The target is protein adenylyltransferase MntA from Thermococcus cleftensis.

Target sequence: MAMLTLEEIESILTAHKKELRERFGVREIGVFGSYVRGEAKEDSDVDILVDFEEIPSLLKFIELEEYLEALLGLRVDLVMKSSLKSGIAKTVLREVVYV

Starting antibody Fv, numbered sequentially along its heavy (H:) and light (L:) chains: VH: EVQLVESGGGLVQPGGSLRLSCAASGFTIKNEFMNWVRQAPGKGLEWVGEIIDPSGLDTTHYAESVKGRFTISRDDSKNSLYLQMNSLKTEDTAVYYCAREGRYSNLKRKGETYTDPWGQGTTVTVSS VL: DIVMTQTPLSLSVTPGQPASISCKSSQSLVDIFGINLLNWVLQKPGQSPQRLIYEVSNLDSGVPDRFSGSGSGTDFTLKISRVEAEDVGVYYCMQDLDVTTFGQGTKLEIK

Structure prediction before any mutation:
Amino acid sequence: MAMLTLEEIESILTAHKKELRERFGVREIGVFGSYVRGEAKEDSDVDILVDFEEIPSLLKFIELEEYLEALLGLRVDLVMKSSLKSGIAKTVLREVVYV
Amino acid sequence: EVQLVESGGGLVQPGGSLRLSCAASGFTIKNEFMNWVRQAPGKGLEWVGEIIDPSGLDTTHYAESVKGRFTISRDDSKNSLYLQMNSLKTEDTAVYYCAREGRYSNLKRKGETYTDPWGQGTTVTVSS
Amino acid sequence: DIVMTQTPLSLSVTPGQPASISCKSSQSLVDIFGINLLNWVLQKPGQSPQRLIYEVSNLDSGVPDRFSGSGSGTDFTLKISRVEAEDVGVYYCMQDLDVTTFGQGTKLEIK
């Protein structure tokens, strides 16, 4: 259910920023996509951009995505900053709101 | 008040080097898109390069005319942007501006007044 | 690089009359989110450039509503409904989709 505002998502992520760093190695985390543009619908995924101190294993990355889904109560599309293709990187980085 | 102030321009011989500085005040350059743009005497605006992704993996892009000779860097602790210019040519003679490009969509989303400052410019003259 | 072509390159207008400037890009300026990354910049005599319009049609803070922008894809237009003396200067379109490039500039003068 897409009932959270961007401000609420930011607040939840901020409150857990220490655990994100310590447990998952998250260096920076931000929101982009429909929630930032004010176009989110009830079935919209939350697009989250993440950057790490060290690139995690696939299993750890999936674990982080599930952790974020549990925190927000919403489906999360987790994107690693280093995996952005050059053709879309500037567009995503232009709109991301970091926490 | 949001402000950008360029410095470091001057007269230099072809083949020389200069380092331009851009001091930001009224905002933090971390997490901002920053540009260098130049204007040769009597000519239009020419983009020089950009630095994006302030999260510690700074990504830079350059115009073909300066690639390999110019380097953009940022010092977050001094809230400053730099342009290192090497192997200068007479065609590099211009007023050099730094400019912030804000993230348009998130400012519009927040309902904030949006401005994108440019500095006053610093003049580089490359002449024998 | 995306080439930006402005027409006209020079425009002389009687005060109170409208002005229109065209900008055409060599390829679409639409990003993956459907946003046209086309801006308009004004450089008044003796001043640094300043942005007027972002994302085709959004006026920057402090820009009078006699300015408007329109267009999509590859064709864009800046209009001034009633030109005033303070509007003199050089107008540039610029794109931010892939590196940044500027049009040649359009010099607006009062006759």
């Amino acid at each position: 259910m897409a009932m959270l505002t961007l401000e609420e998502i930011e607040s939840i992520l901020t409150a857990h920023k220490k655990e994100l760093r310590e447990r998952f190695g998250v260096r920076e985390i931000g929101v982009f996509g429909s929630y930032v543009r004010g176009e989110a619908k009830e079935d919209s995924d939350v697009d989250i951009l993440v950057d790490f101190e060290e690139i995690p294993s696939l299993l750890k990355f999936i674990e982080l995505e599930e952790y974020l889904e549990a925190l927000l109560g919403l489906r999360v599309d987790l994107v690693m900053k280093s995996s952005l293709k050059s053709g879309i990187a500037k567009t995503v980085l232009r709109e991301v709101v970091y926490v | 008040e949001v402000q950008l102030v360029e410095s470091g321009g001057g007269l230099v011989q072809p083949g020389g080097s200069l380092r331009l500085s851009c001091a930001a005040s009224g905002f933090t350059i971390k997490n901002e898109f920053m540009n260098w743009v130049r204007q040769a005497p009597g000519k239009g605006l020419e983009w020089v390069g950009e630095i994006i992704d302030p999260s510690g993996l700074d990504t830079t892009h350059y115009a073909e005319s300066v690639k390999g000779r110019f380097t953009i860097s940022r010092d977050d602790s001094k809230n400053s942007l730099y342009l290192q210019m090497n192997s200068l040519k007479t065609e590099d003679t211009a007023v050099y501006y730094c400019a912030r490009e804000g993230r348009y969509s998130n400012l519009k989303r927040k309902g904030e007044t949006y401005t994108d400052p440019w500095g006053q410019g610093t003049t580089v003259t490359v002449s024998s | 690089d995306i080439v930006m072509t402005q027409t006209p390159l020079s425009l002389s207008v009687t005060p109170g009359q409208p002005a229109s400037i065209s900008c055409k890009s060599s390829q679409s300026l639409v990003d993956i989110f459907g946003i046209n990354l086309l801006n308009w910049v004004l450089q008044k005599p003796g001043q640094s450039p300043q942005r007027l319009i972002y994302e085709v049609s959004n006026l920057d803070s402090g820009v009078p509503d006699r300015f408007s922008g329109s267009g999509s894809g590859t064709d864009f237009t800046l209009k001034i409904s009633r030109v005033e003396a303070e509007d003199v200067g050089v107008y540039y379109c610029m794109q931010d989709l892939d590196v940044t490039t500027f049009g040649q500039g359009t010099k607006l003068e009062i006759k």

All structures and binding effects described here are computed predictions, and none is measured.

## Mutant 1

What happens if we change H:tyrosine 104 to arginine and L:aspartate 96 to serine? The starting design has no reliable placement on the target, so neither original residue has contacts to guide us.

Predicted affinity is higher, and both replacements carry forward. H:Arg104 and L:Ser96 each form a backbone hydrogen bond with the target's Arg94. Removing a negative charge and adding a positive one may help the loops settle, though backbone bonds alone do not explain the side-chain preference.

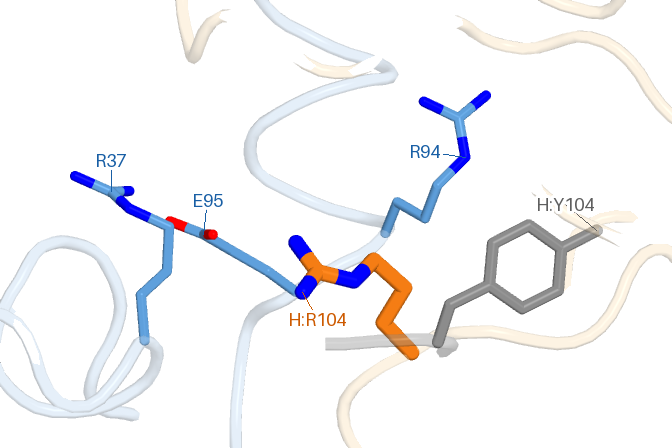
H:Tyrosine 104 to arginine is shown with the old side chain gray, the new one orange, and target Arg37, Arg94 and Glu95 blue. Dashes in these pictures mark polar contacts in a single prediction; only those that persist from model to model count as bonds in the text.

## Mutant 2

H:Arg109 forms a salt bridge with target Glu10 and rests against Val97, while L:Ile35 and L:Thr100 make no lasting contact. What follows from changing H:arginine 109 to lysine, L:isoleucine 35 to tyrosine and L:threonine 100 to isoleucine?

This mutant is superior by the score and becomes the best design so far. H:Lys109 and L:Ile100 have no steady partners, and L:Tyr35 only grazes target Arg37. The benefit may be indirect, since H:Arg103 gains a hydrogen bond to the backbone of target Leu93.

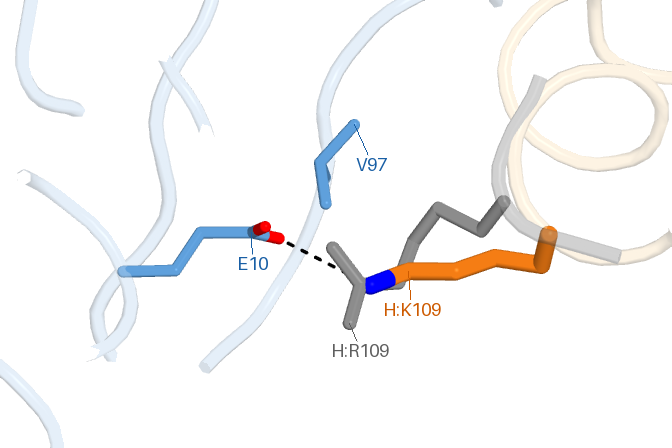
H:Arginine 109 to lysine appears with target Glu10 and Val97.

## Mutant 3

How does the design respond to H:phenylalanine 33 to glycine, H:lysine 108 to tryptophan and L:isoleucine 32 to leucine? H:Phe33 lies against target Lys90, Leu93 and Arg94, and L:Ile32 against target Ile88 and Thr91. H:Lys108 contacts target Val36 and Val97, hydrogen-bonding to the former's backbone.

Predicted affinity is far lower, and no reliable complex emerges. Glycine removes a broad packing surface, a plausible cause, but the other replacements may share responsibility.

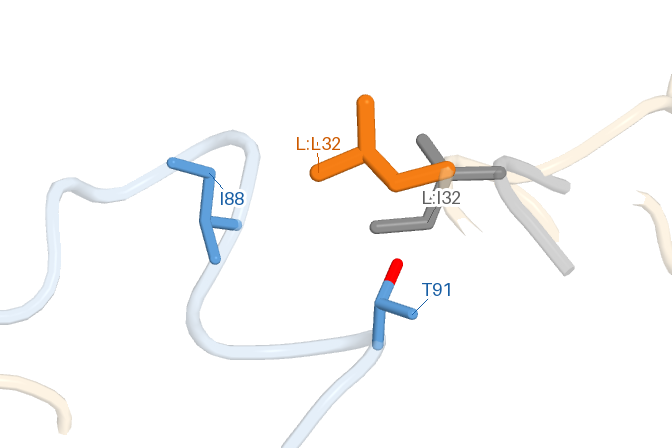
L:Isoleucine 32 to leucine is drawn with target Ile88 and Thr91.

## Mutant 4

Suppose we change H:phenylalanine 33 to aspartate, H:lysine 108 to isoleucine and L:phenylalanine 33 to lysine. The heavy-chain residues have the contacts just described, and L:Phe33 covers target Arg37, Thr91 and Glu95. How do charges compare with rings?

By the score, the mutant is far inferior, and its placement is uncertain. Although opposite charges lie nearby, the new side chains probably cannot replace aromatic packing, and they are costly to strip of water.

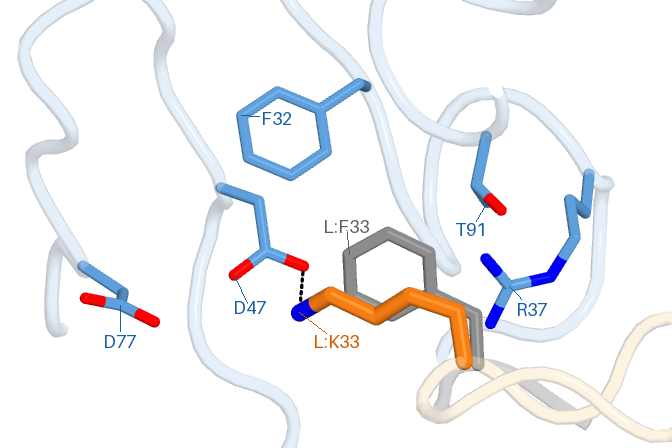
L:Phenylalanine 33 to lysine is shown with target Phe32, Arg37, Asp47, Asp77 and Thr91, with the old binder overlaid on the new pose.

## Mutant 5

H:Asn31 hydrogen-bonds to target Glu28 and Lys81 and leans on Tyr98, whereas H:Lys109 has no steady partner. What do H:asparagine 31 to aspartate and H:lysine 109 to arginine bring?

They give lower predicted affinity. H:Asp31 still meets target Tyr98, which H:Arg109 brushes, but its negative charge sits near target Glu28, so repulsion is a likely cause. H:Asp53 also loses its salt bridge to target Lys81, and H:Arg103 its bond to the backbone of target Val96.

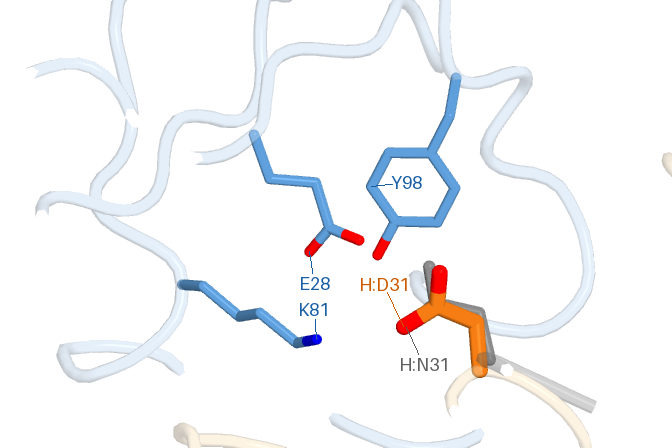
H:Asparagine 31 to aspartate appears with target Glu28, Lys81 and Tyr98.

## Mutant 6

What about H:glycine 102 to proline, H:lysine 108 to isoleucine and L:leucine 37 to glutamate? H:Gly102 grazes target Arg94, L:Leu37 presses against it, and H:Lys108 lies on target Val36 and Val97.

The result is far inferior by the score, with no dependable binding arrangement. Proline may restrict the loop's shape, and glutamate may spoil leucine's packing, but these effects cannot be separated.

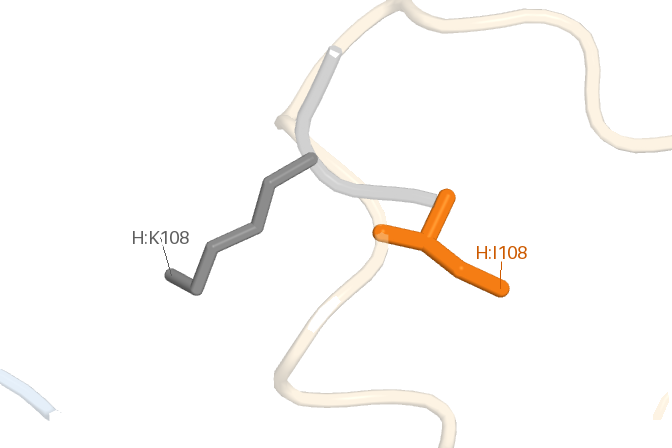
H:Lysine 108 to isoleucine is shown with the old binder overlaid on the new pose and no target residue near enough to draw.

## Mutant 7

H:Arg104 bonds backbone to backbone with target Arg94, L:Asp31 rests on target Thr91, and L:Asp98 just reaches target Lys90. Where do H:arginine 104 to asparagine, L:aspartate 31 to leucine and L:aspartate 98 to glutamate lead?

Predicted affinity is much lower, and the antibody cannot be placed with confidence. Asparagine could in principle keep the backbone bond, so the contacts leave this loss unexplained.

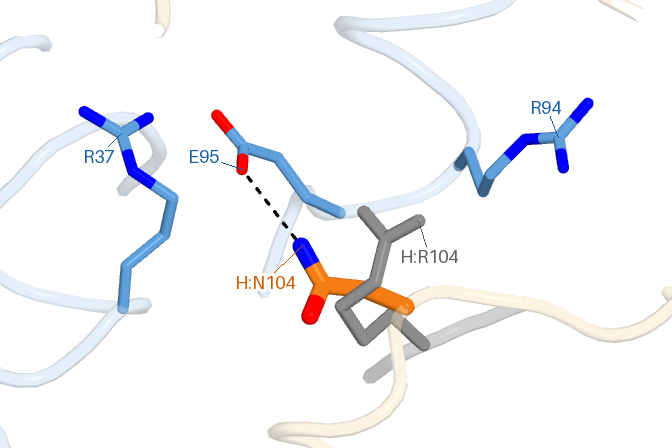
H:Arginine 104 to asparagine is drawn with target Arg37, Arg94 and Glu95.

## Mutant 8

What comes of H:proline 54 to valine and L:phenylalanine 33 to histidine? The proline skims target Lys81, Leu84, Ala89 and Leu93, and the phenylalanine covers target Arg37, Thr91 and Glu95.

Predicted affinity is about the same, so neither replacement is kept. H:Val54 skims target Ala89 and Leu93, while L:His33 packs against target Arg37 and hydrogen-bonds to it. Elsewhere, the heavy chain gains packing but loses a hydrogen bond, and the light chain loses packing on target Ile88 and Thr91. These shifts may cancel.

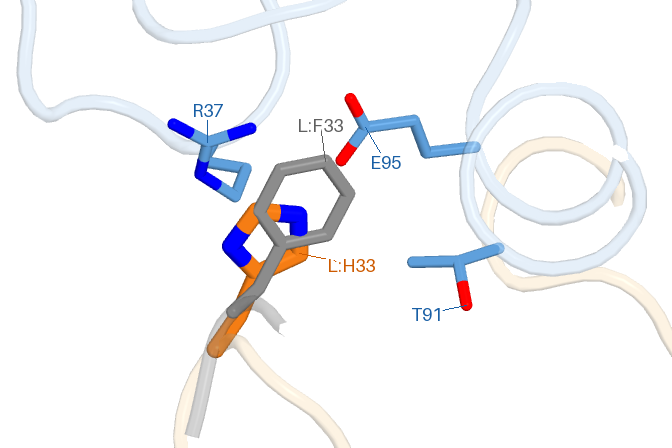
L:Phenylalanine 33 to histidine appears with target Arg37, Thr91 and Glu95.

## Mutant 9

H:Asp53 holds target Lys81 through a salt bridge and a backbone hydrogen bond. H:Ser105 bonds to the backbones of target Arg94 and Val96 and contacts Glu95 and Val97, while L:Asp98 grazes target Lys90. What should we expect from H:aspartate 53 to lysine, H:serine 105 to glycine and L:aspartate 98 to glutamate?

The combination is superior by the score and is now the best design so far. H:Lys53 and H:Gly105 retain only their backbone bonds, to target Lys81 and Arg94 respectively, and L:Glu98 still grazes target Lys90. However, H:Arg103 gains packing on target Tyr98, and H:Arg104 on target Glu95. Glycine may let this loop fit more closely, though no mutant isolates its effect.

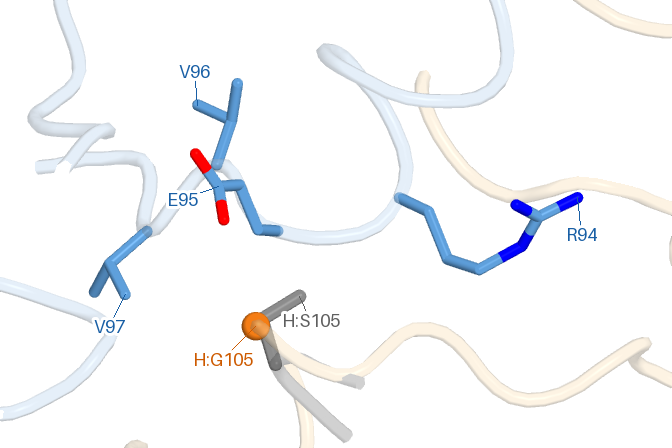
H:Serine 105 to glycine is shown with target Arg94, Glu95, Val96 and Val97.

## Mutant 10

How do H:glutamate 101 to aspartate and H:lysine 108 to phenylalanine fare? The glutamate forms a salt bridge with target Lys90, and the lysine lies across target Val36 and Val97.

Against the best design so far, predicted affinity is far lower, and the pose is unreliable. The shorter acid may fail to reach its partner, or the rigid ring may fit the valines poorly.

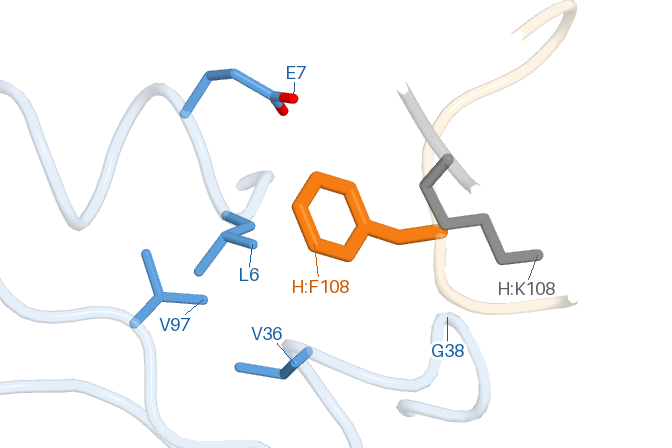
H:Lysine 108 to phenylalanine appears with target Leu6, Glu7, Val36, Gly38 and Val97, with the old binder overlaid on the new pose.

## Mutant 11

Consider H:lysine 108 to isoleucine, H:lysine 110 to asparagine and L:leucine 37 to tyrosine. The old residues touch, respectively, the target's two valines, its Glu7 and its Arg94. What is the effect?

The mutant is about level by the score and is not carried forward. H:Ile108 and L:Tyr37 preserve the old packing, while H:Asn110 has no steady contact. L:Leu97 gains a backbone bond to target Arg94, perhaps offsetting contacts lost at target Lys81, Thr91 and Tyr98. Because H:Ile108 is tolerated here, the accompanying replacements become likelier causes of the losses in mutants 4 and 6.

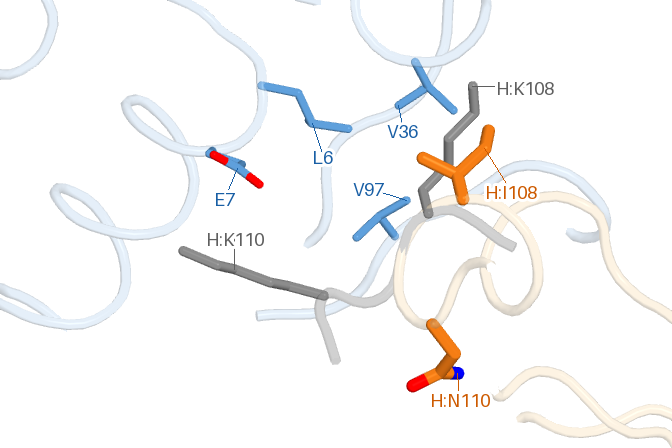
H:Lysine 108 to isoleucine and H:lysine 110 to asparagine are drawn with target Leu6, Glu7, Val36 and Val97.

## Mutant 12

H:Arg103 bonds to the backbones of target Leu93 and Val96 and lies against Arg94 and Tyr98. H:Asn31 bridges target Glu28 and Lys81, and H:Lys108 covers the two valines. What if we change H:asparagine 31 to serine, H:arginine 103 to tryptophan and H:lysine 108 to tyrosine?

This design is far inferior by the score and lacks a trustworthy pose. Tryptophan cannot reproduce arginine's several hydrogen-bond donors, which may matter alongside the shorter serine and bulkier tyrosine.

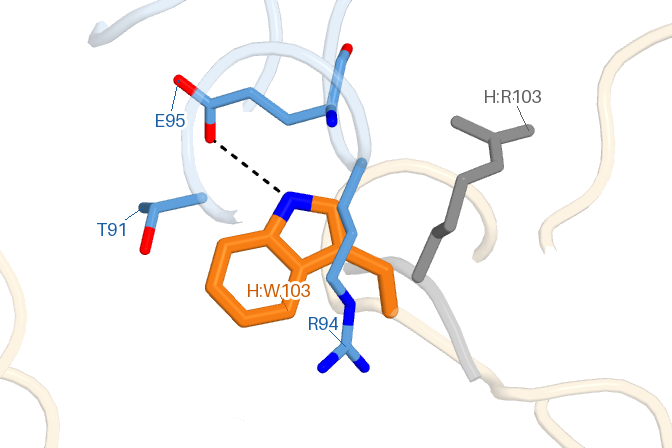
H:Arginine 103 to tryptophan is shown with target Thr91, Arg94 and Glu95, with the old binder overlaid on the new pose.

## Mutant 13

What results from H:asparagine 31 to lysine, H:glycine 105 to aspartate and L:leucine 37 to tryptophan? The asparagine bonds to target Glu28 and Lys81, while the glycine's backbone and the leucine's side chain both meet target Arg94.

Much lower predicted affinity results, with no convincing placement. Lysine might be repelled by target Lys81, aspartate by target Glu95, or tryptophan might crowd the interface.

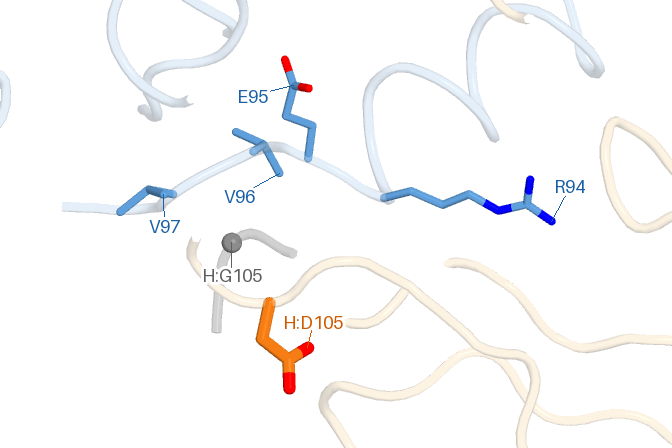
H:Glycine 105 to aspartate appears with target Arg94, Glu95, Val96 and Val97.

## Mutant 14

H:Phe33 and H:Arg103 both engage target Leu93 and Arg94, among other partners, and L:Glu98 brushes target Lys90. How does the design take H:phenylalanine 33 to glutamate, H:arginine 103 to tyrosine and L:glutamate 98 to aspartate?

It is far inferior by the score, and no contacts can be assigned with confidence. Earlier designs accommodate L:Asp98, so losing the phenylalanine's packing or the arginine's hydrogen bonds is the likelier explanation.

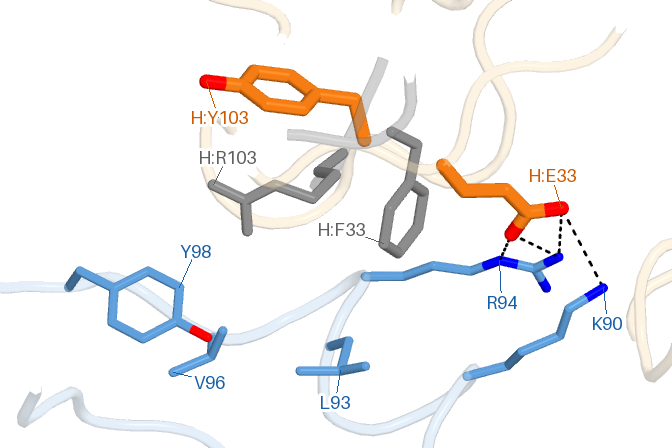
H:Phenylalanine 33 to glutamate and H:arginine 103 to tyrosine are drawn with target Lys90, Leu93, Arg94, Val96 and Tyr98.

## What the predictions favor

The best design overall is mutant 9, which includes the replacements from mutants 1 and 2. Its predicted affinity is far higher than the starting design's, and its interface is modelled with moderate confidence.

Final sequence: VH: EVQLVESGGGLVQPGGSLRLSCAASGFTIKNEFMNWVRQAPGKGLEWVGEIIKPSGLDTTHYAESVKGRFTISRDDSKNSLYLQMNSLKTEDTAVYYCAREGRRGNLKKKGETYTDPWGQGTTVTVSS VL: DIVMTQTPLSLSVTPGQPASISCKSSQSLVDIFGYNLLNWVLQKPGQSPQRLIYEVSNLDSGVPDRFSGSGSGTDFTLKISRVEAEDVGVYYCMQSLEVITFGQGTKLEIK

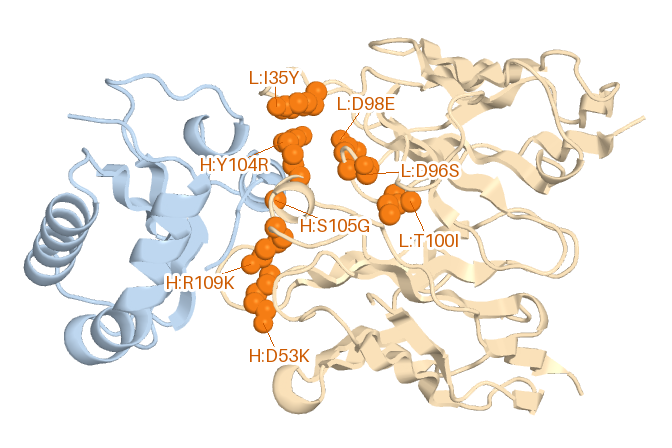
The whole complex shows the target in pale blue and the binder in pale orange, with side chains that differ from the start as orange spheres.

The predictions favor a binder that grips the target from Lys90 to Tyr98, centered on Arg94. H:Arg103 donates hydrogen bonds to the target backbone, while the backbones of H:Arg104, H:Gly105 and L:Ser96 bond to target Arg94. A small residue appears to suit H:105. The ring of H:Phe33 supplies packing, and the acids H:Glu50 and H:Glu101 pair with target Lys90.

Around this core, the models favor neutral, polar H:Asn31 between target Glu28 and Lys81, and packing from L:Ile32, L:Phe33, L:Leu37 and H:Lys108. Histidine at L:33, tyrosine at L:37 and isoleucine at H:108 appear tolerable.

The predictions disfavor a charge at H:31, loss of the ring at H:33 or L:33, and aromatic residues at H:103 or H:108. Since every mutant combines replacements, each of these preferences remains an inference.